# Mutating a nanobody against the C2 domain of phospholipase C epsilon-1

The target was the C2 domain of 1-phosphatidylinositol 4,5-bisphosphate phosphodiesterase epsilon-1 from Caenorhabditis elegans.

Target sequence: LLYNKFLPLSKDIAGHSALLLNLTIISGQHVYPNTHYASLYVEIEVIGIHNDCVREKSKVVQRNSVNPIWNHTTQLRIACVDLAFLRIAVCDSGQNGRVVAHRVVPVKCIRPGFRHLPLRTPTNLPI

Starting nanobody, numbered sequentially along the chain: EVQLVESGGGLVQAGGSLRLSCVASGITIDLGLLAWYRQPPGNERDWVATILEEYIRYADSVKGRFTVSRDNAKNTLYLQMNSLEPEDTATYYCWDYENRIWGQGTLVTVSS

Predicted starting complex, target first:
Amino acid sequence: LLYNKFLPLSKDIAGHSALLLNLTIISGQHVYPNTHYASLYVEIEVIGIHNDCVREKSKVVQRNSVNPIWNHTTQLRIACVDLAFLRIAVCDSGQNGRVVAHRVVPVKCIRPGFRHLPLRTPTNLPI
Amino acid sequence: EVQLVESGGGLVQAGGSLRLSCVASGITIDLGLLAWYRQPPGNERDWVATILEEYIRYADSVKGRFTVSRDNAKNTLYLQMNSLEPEDTATYYCWDYENRIWGQGTLVTVSS
Repeated sequence: LLYNKFLPLSKDIAGHSALLLNLTIISGQHVYPNTHYASLYVEIEVIGIHNDCVREKSKVVQRNSVNPIWNHTTQLRIACVDLAFLRIAVCDSGQNGRVVAHRVVPVKCIRPGFRHLPLRTPTNLPI
Repeated sequence: EVQLVESGGGLVQAGGSLRLSCVASGITIDLGLLAWYRQPPGNERDWVATILEEYIRYADSVKGRFTVSRDNAKNTLYLQMNSLEPEDTATYYCWDYENRIWGQGTLVTVSS
């Protein structure tokens, strides 16, 4: 379950739209098939122009891979929204941060409010 | 193991066309975040185009001349390059953002 809030920034960066994205990663639901007690964190990545690229991590939720609650809030400054993508990855702390599920979406297609983001395996198979 | 293999490069006259292919294995490309980059001789890699599902974006320098497409049955990403200019001379690479894998590249030379 994701919550996001768009706060517009200046539009005058090279004629591209700019955005201040307030994003909260609230929780996961069944993010790691056939595993109940993995210790998971979320990695948030912006992929885009060089100055927009960031990567950050949530806290680790111990021994709950069924419905972990992270409540991780971040503010992402994105100068070129049209070229930006948001990647949300669920990582297994017990396996050196191995990605167990992820999803990439265009930042331009993210709508405000509470959203469910369906995740896929690292090879983009359904979970 | 994830692998990307480019092909279709060659020598072409200015104003001509080429179609590059990037065949993927170890992943299903229809839902992946994939890109074409190019590296002109003696320069750094430049972004050309990015595709995620139906969301496609191009660098300004190629907009209107290059088209990205996929054939999901062949697990292949294409770059159709039209109205080629000598400035398009480069080694072209496909890139998988999610797995951070480059192909080996395919050389395109555009002569005047």

All structures, and all gains, losses and neutral effects, were computed rather than measured.

## Tyr55 to Met

The binder's Tyr55, in CDR2, hydrogen-bonded to the backbone of target Asp82 and lay against Phe85, Pro106 and Cys109. Methionine was predicted to reduce affinity greatly, and the starting design remained the current lead. No reliable complex emerged, perhaps because methionine offers neither a ring nor a hydroxyl.

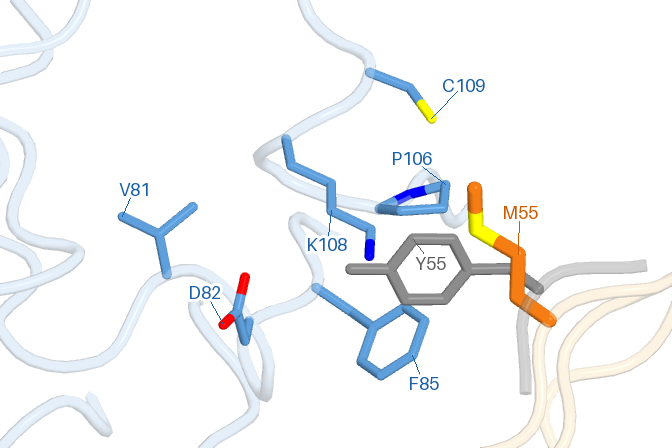
Tyr55 to Met near Asp82, Phe85 and Pro106, with the old side chain gray, the new one orange and target residues blue. Throughout, dashed lines are the polar contacts of just the one model drawn; only those that persist from model to model count as bonds in the text.

## Asn99 to Gln

Asn99, in CDR3, only grazed target Pro122. Glutamine pushed predicted binding upward, and this mutant became the current lead. One extra methylene apparently let the amide reach the Pro122 backbone for a hydrogen bond. Binder Thr28 also gained hydrogen bonds to the backbone of target Thr123 and Asn124, although binder Glu53 lost its salt bridge to target Arg120.

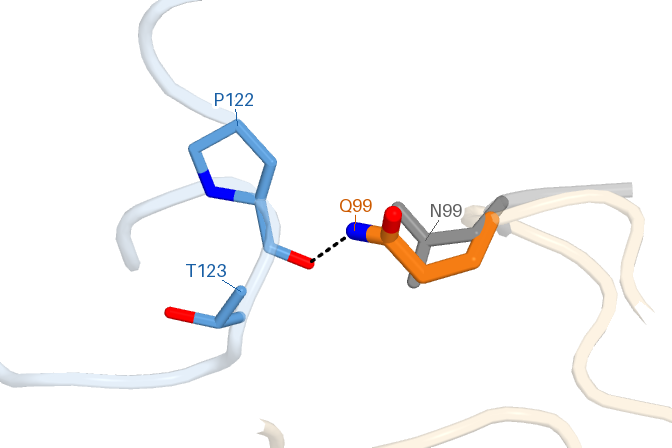
Asn99 to Gln near target Pro122 and Thr123.

## Glu98 to Leu

Glu98, in CDR3, formed a salt bridge with target Arg87 and rested on His102. The leucine mutant bound about as tightly in the model and was not kept. Leucine contacted Arg87, His102 and Val104, which may have offset the loss of this salt bridge and of another between binder Arg57 and target Asp82.

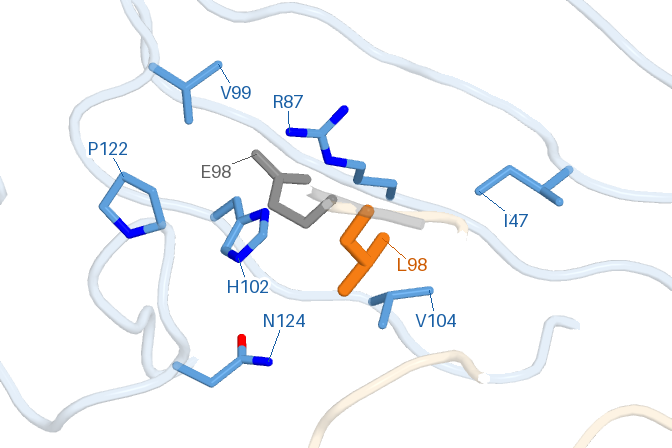
Glu98 to Leu near target Arg87, His102 and Val104.

## Ile27 to Gly

Ile27, in CDR1, leaned on target Thr123. With glycine, the complex was expected to be far less stable, so isoleucine stayed. The mutant had no dependable placement; removing the side chain may have both erased the contact and loosened the loop.

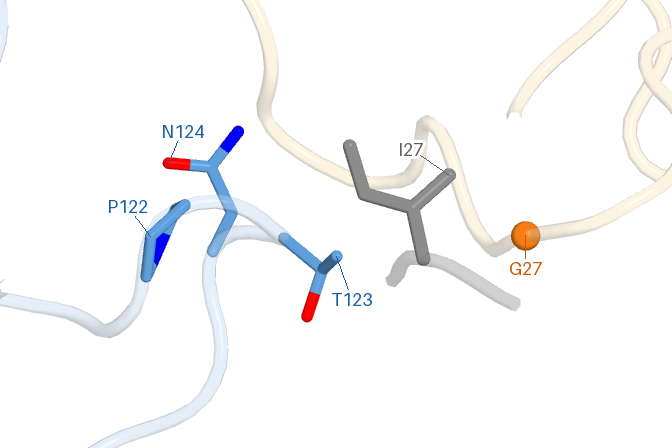
Ile27 to Gly near target Thr123.

## Leu31 to Arg

Leu31, in CDR1, lay against target Arg103 and Arg120. The computed change for arginine was a large decrease in binding, and it was discarded. No convincing complex formed, plausibly because two target arginines repelled the added positive charge.

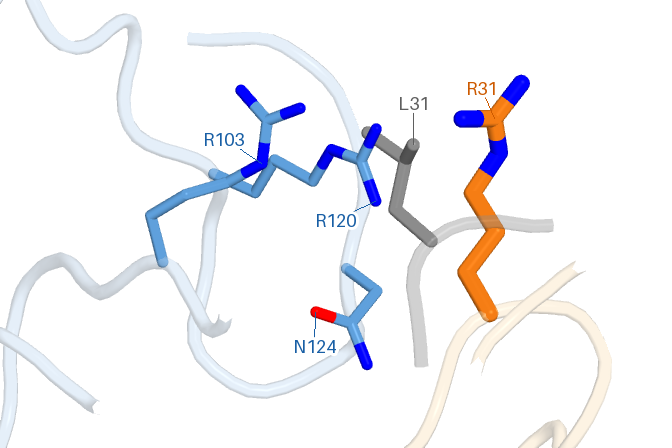
Leu31 to Arg near target Arg103 and Arg120.

## Arg57 to Phe

Arg57, in CDR2, held target Asp82 through a salt bridge and a backbone hydrogen bond, touched Leu83 and sat near the like-charged Lys108. Phenylalanine was a strongly affinity-reducing mutation in the model and was dropped. Its ring met Phe85 and Lys108 instead, while binder Tyr55 and Thr28 lost hydrogen bonds. The new packing apparently could not replace these polar links.

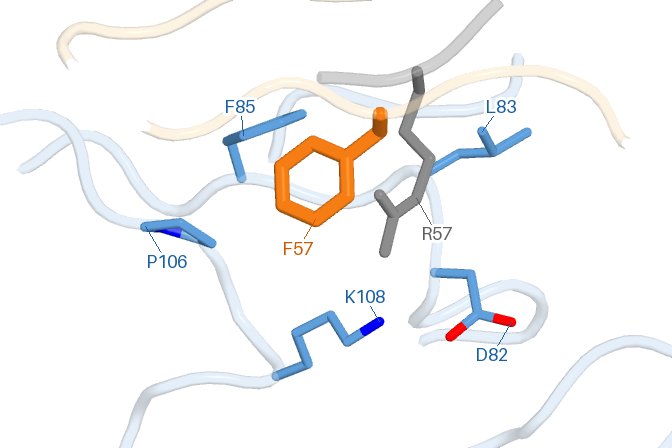
Arg57 to Phe near target Asp82, Phe85 and Lys108.

## Ile27 to Lys

Lysine replaced the binder isoleucine that contacted target Thr123. This pushed predicted binding downward, leaving the current lead unchanged. Lysine still reached Thr123, but binder Thr28 lost its backbone hydrogen bond to that residue, and binder Arg57 its salt bridge. A long, flexible side chain may have supported the loop less well.

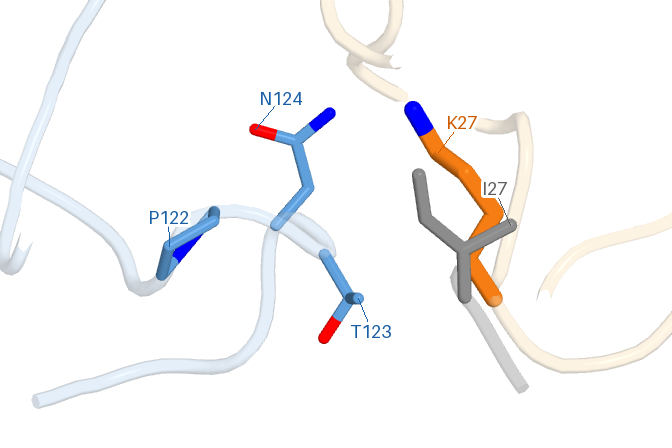
Ile27 to Lys near target Thr123.

## Ile27 to Ser

The same isoleucine, resting on target Thr123, was changed to serine. The mutant was predicted to bind far more loosely and was set aside. As with glycine, its position on the target was uncertain, suggesting that this site needed more nonpolar bulk.

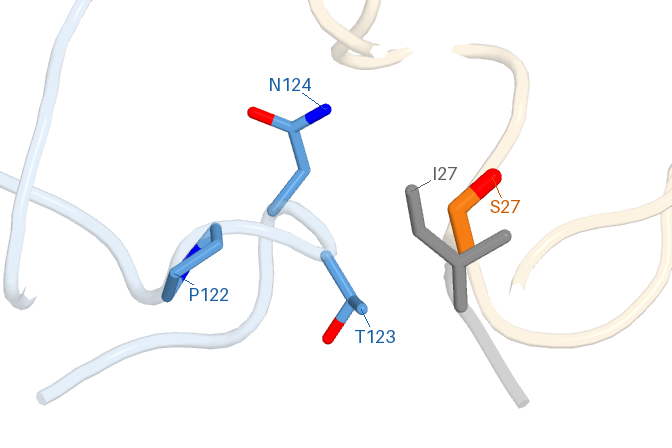
Ile27 to Ser near target Pro122, Thr123 and Asn124.

## Arg57 to Glu

This mutation reversed the charge of the binder residue paired with target Asp82. The modelled complex became much less stable, so arginine stayed. Glutamate retained only the Leu83 contact. Repulsion from Asp82 probably outweighed any attraction to Lys108.

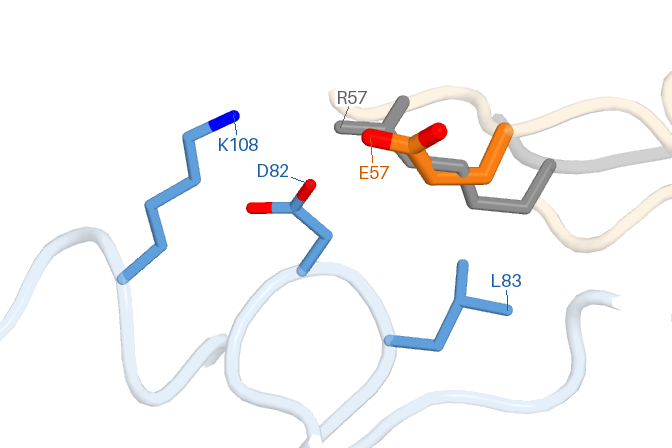
Arg57 to Glu near target Asp82, Leu83 and Lys108.

## Leu52 to Met

Leu52, in CDR2, sat on a hydrophobic patch of target Phe85, Val104, Val105 and Pro106. The prediction for methionine was a decrease in binding, and it was not adopted. All four contacts survived, but binder Thr28 lost its hydrogen bonds and binder Glu53 its salt bridge to target Arg103. The unbranched side chain may have seated the nanobody differently.

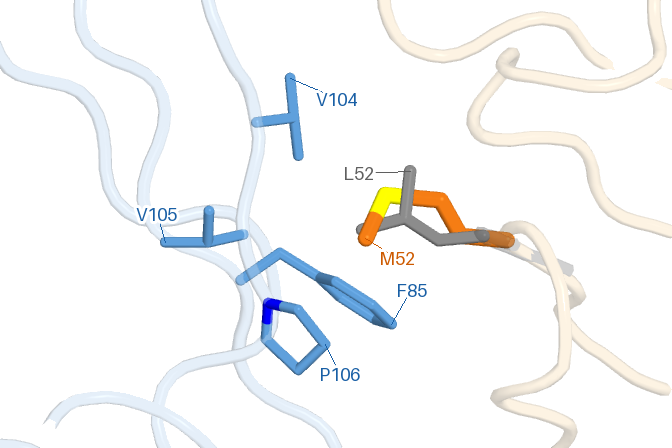
Leu52 to Met near target Phe85, Val104, Val105 and Pro106.

## Ile27 to Tyr

An aromatic side chain replaced isoleucine against target Thr123. The mutation was predicted to reduce affinity sharply and was not carried forward. Tyrosine still touched Thr123, and only the packing of binder Arg57 on target Asp82 disappeared. These contacts did not explain so large a loss.

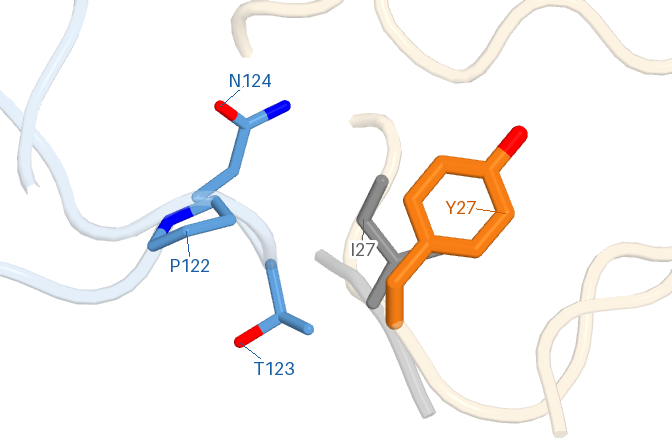
Ile27 to Tyr near target Thr123.

## Ile27 to Val

Valine shortened the side chain facing target Thr123 by one carbon. Predicted binding hardly moved, and the current lead kept isoleucine. The contact persisted, probably because valine shares isoleucine's nonpolar, beta-branched shape.

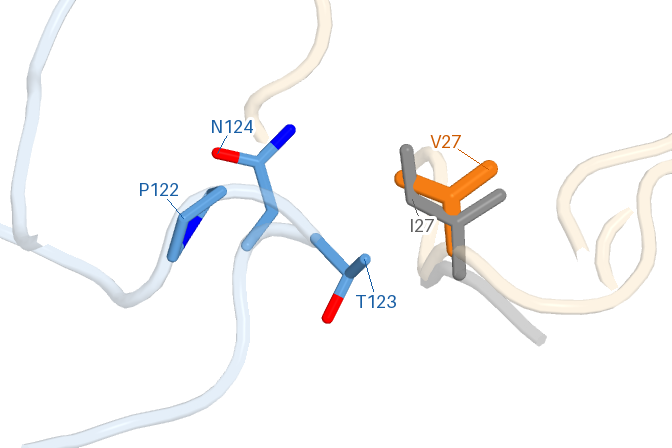
Ile27 to Val near target Thr123.

## Tyr97 to Asp

Tyr97, in CDR3, hydrogen-bonded to target Glu45 and lay against both Glu45 and Ile47. The aspartate mutant was computed to bind much more loosely and was rejected. It yielded no trustworthy complex, likely because it removed the ring from Ile47 and put negative charge near Glu45.

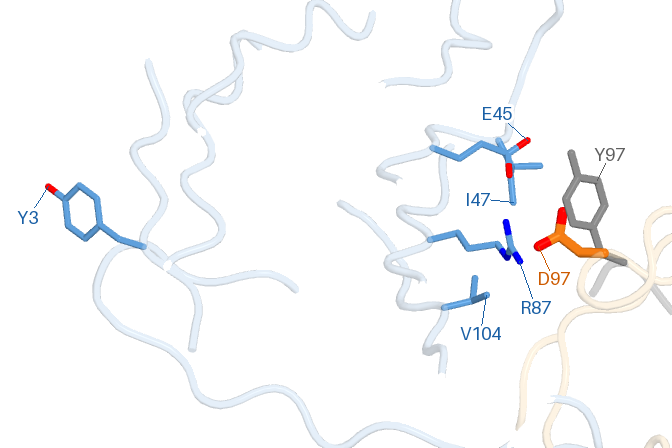
Tyr97 to Asp near target Glu45 and Ile47.

## Leu31 to Tyr

Tyrosine replaced the leucine beside target Arg103 and Arg120. The complex was predicted to be more stable, and this mutant, which retained Gln99, became the current lead. Tyrosine contacted Arg120 and Asn124. An uncharged aromatic ring can lie flat against guanidinium and amide groups, which may explain the gain.

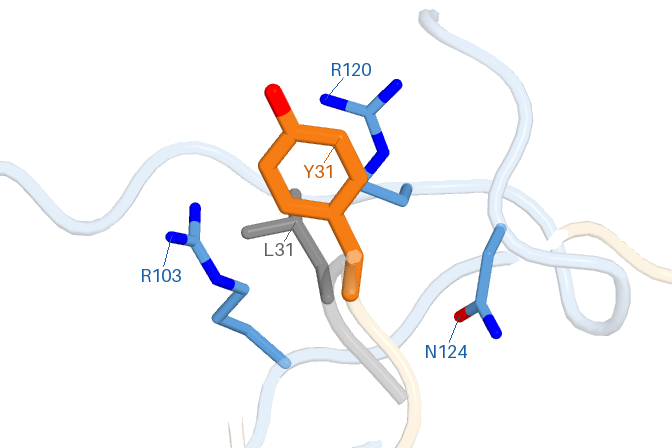
Leu31 to Tyr near target Arg103, Arg120 and Asn124.

## Tyr31 to Gly

Glycine removed the new ring from target Arg120 and Asn124. The computed effect was a decrease in binding, so tyrosine stayed. Glycine scarcely reached either residue, and binder Thr28 lost its hydrogen bond to Asn124, consistent with the ring providing useful packing.

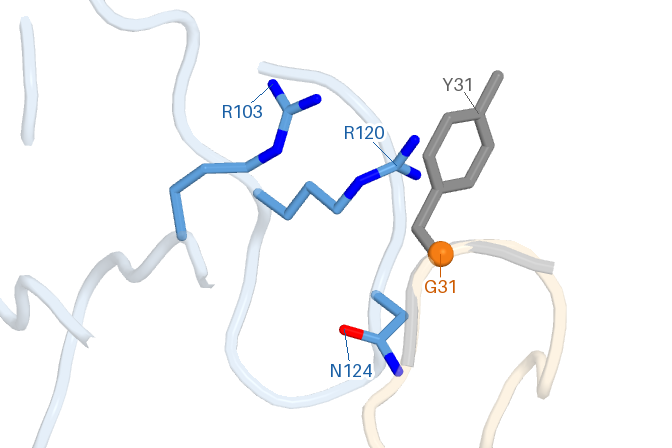
Tyr31 to Gly near target Arg120 and Asn124.

## Glu98 to Arg

Arginine replaced the glutamate that paired with target Arg87 and touched His102. This mutation greatly reduced predicted affinity and was discarded. The model found no reliable arrangement, probably because attraction to Arg87 had become repulsion.

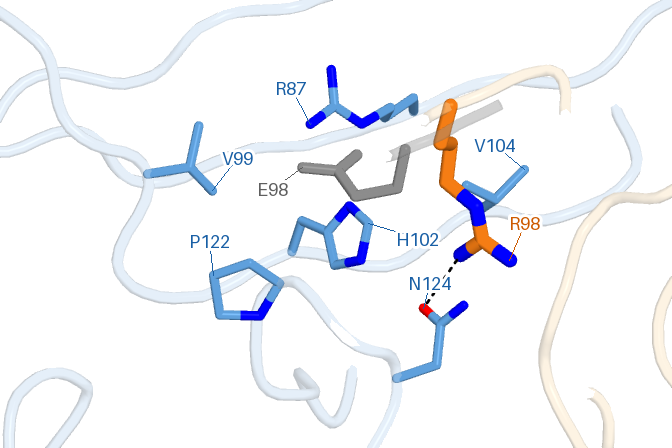
Glu98 to Arg near target Arg87 and His102.

## Arg100 to Tyr

Arg100, in CDR3, formed a salt bridge with target Glu45, despite the nearby Arg55 and Arg87. Tyrosine drove predicted binding steeply downward and was not kept. It hydrogen-bonded to Glu45, but the nanobody shifted, and binder Thr28, Arg57 and Glu98 each lost a polar link. Arginine may have helped fix the overall orientation.

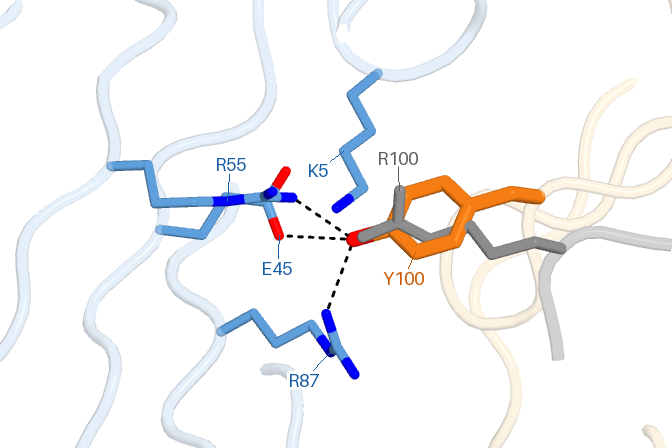
Arg100 to Tyr near target Glu45, Arg55 and Arg87.

## Glu98 to Ile

Isoleucine replaced the binder glutamate, still paired with target Arg87 and resting on His102. The mutant bound more tightly in the model and became the current lead. Isoleucine packed against Arg87 and Val104, and binder Arg100 no longer crowded Arg87, although binder Thr28 and Arg57 each lost a hydrogen bond. Its branching may have fitted better than leucine's, but leucine had been tested before Tyr31 was present.

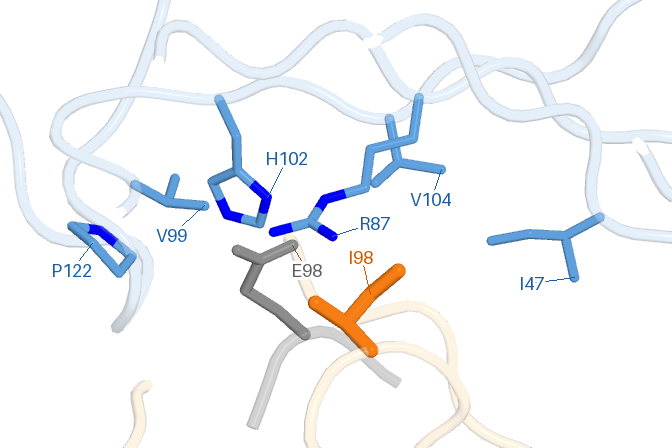
Glu98 to Ile near target Arg87 and Val104.

## Ile27 to Tyr

Tyrosine again replaced the isoleucine on target Thr123, now in a binder carrying Tyr31 and Ile98. The complex was predicted to be about as stable as before, and isoleucine was retained. The Thr123 contact remained. The earlier penalty thus seemed to depend on the surrounding sequence, though the contacts did not show how.

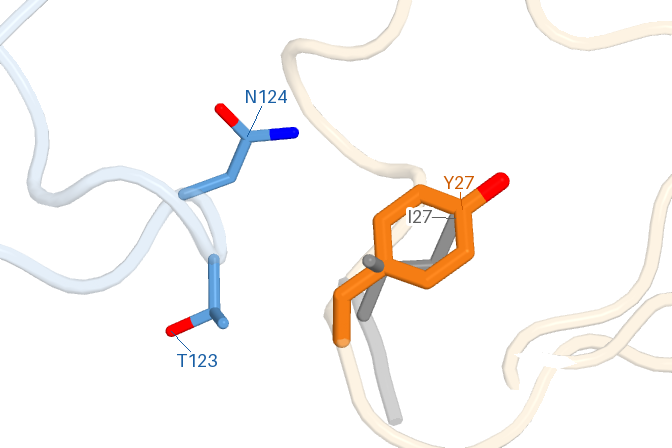
Ile27 to Tyr near target Thr123 and Asn124.

## The resulting design

The best design combined Asn99 to Gln, Leu31 to Tyr and Glu98 to Ile. It had a confidently modelled interface and was predicted to bind far better than the starting nanobody.

Final sequence: EVQLVESGGGLVQAGGSLRLSCVASGITIDYGLLAWYRQPPGNERDWVATILEEYIRYADSVKGRFTVSRDNAKNTLYLQMNSLEPEDTATYYCWDYIQRIWGQGTLVTVSS

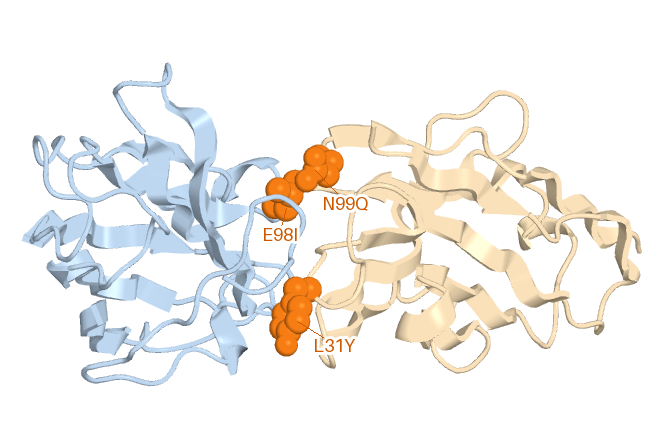
The whole final complex, with the target pale blue, the binder pale orange and the side chains that differ from the start as orange spheres.

## What the target wanted from a binder

The predictions favored nonpolar cover for target Ile47, Leu83, Phe85 and Val104 to Pro106. Binder Leu33, Trp47 and Thr50 contributed but were never varied. Among the tested residues, Leu52, Tyr55 and Tyr97 outperformed their replacements, and isoleucine did best at 98, against target Arg87 and Val104.

Along the target loop from Arg120 to Asn124, the predictions favored an aromatic ring at binder position 31, glutamine's reach at 99, and isoleucine or valine at 27, where tyrosine was tolerated in only one background. Binder Thr28 bonded to the backbone of this loop, and binder Glu53 paired with target Arg103. Arginine was preferred at 57 and 100, although neither kept its salt bridge in the final model.

The predictions disfavored positive charge at binder positions 31 and 98, which faced target arginines, and negative charge at 57 and 97, near target Asp82 and Glu45. They also argued against glycine at 27 or 31, and against serine or lysine at 27.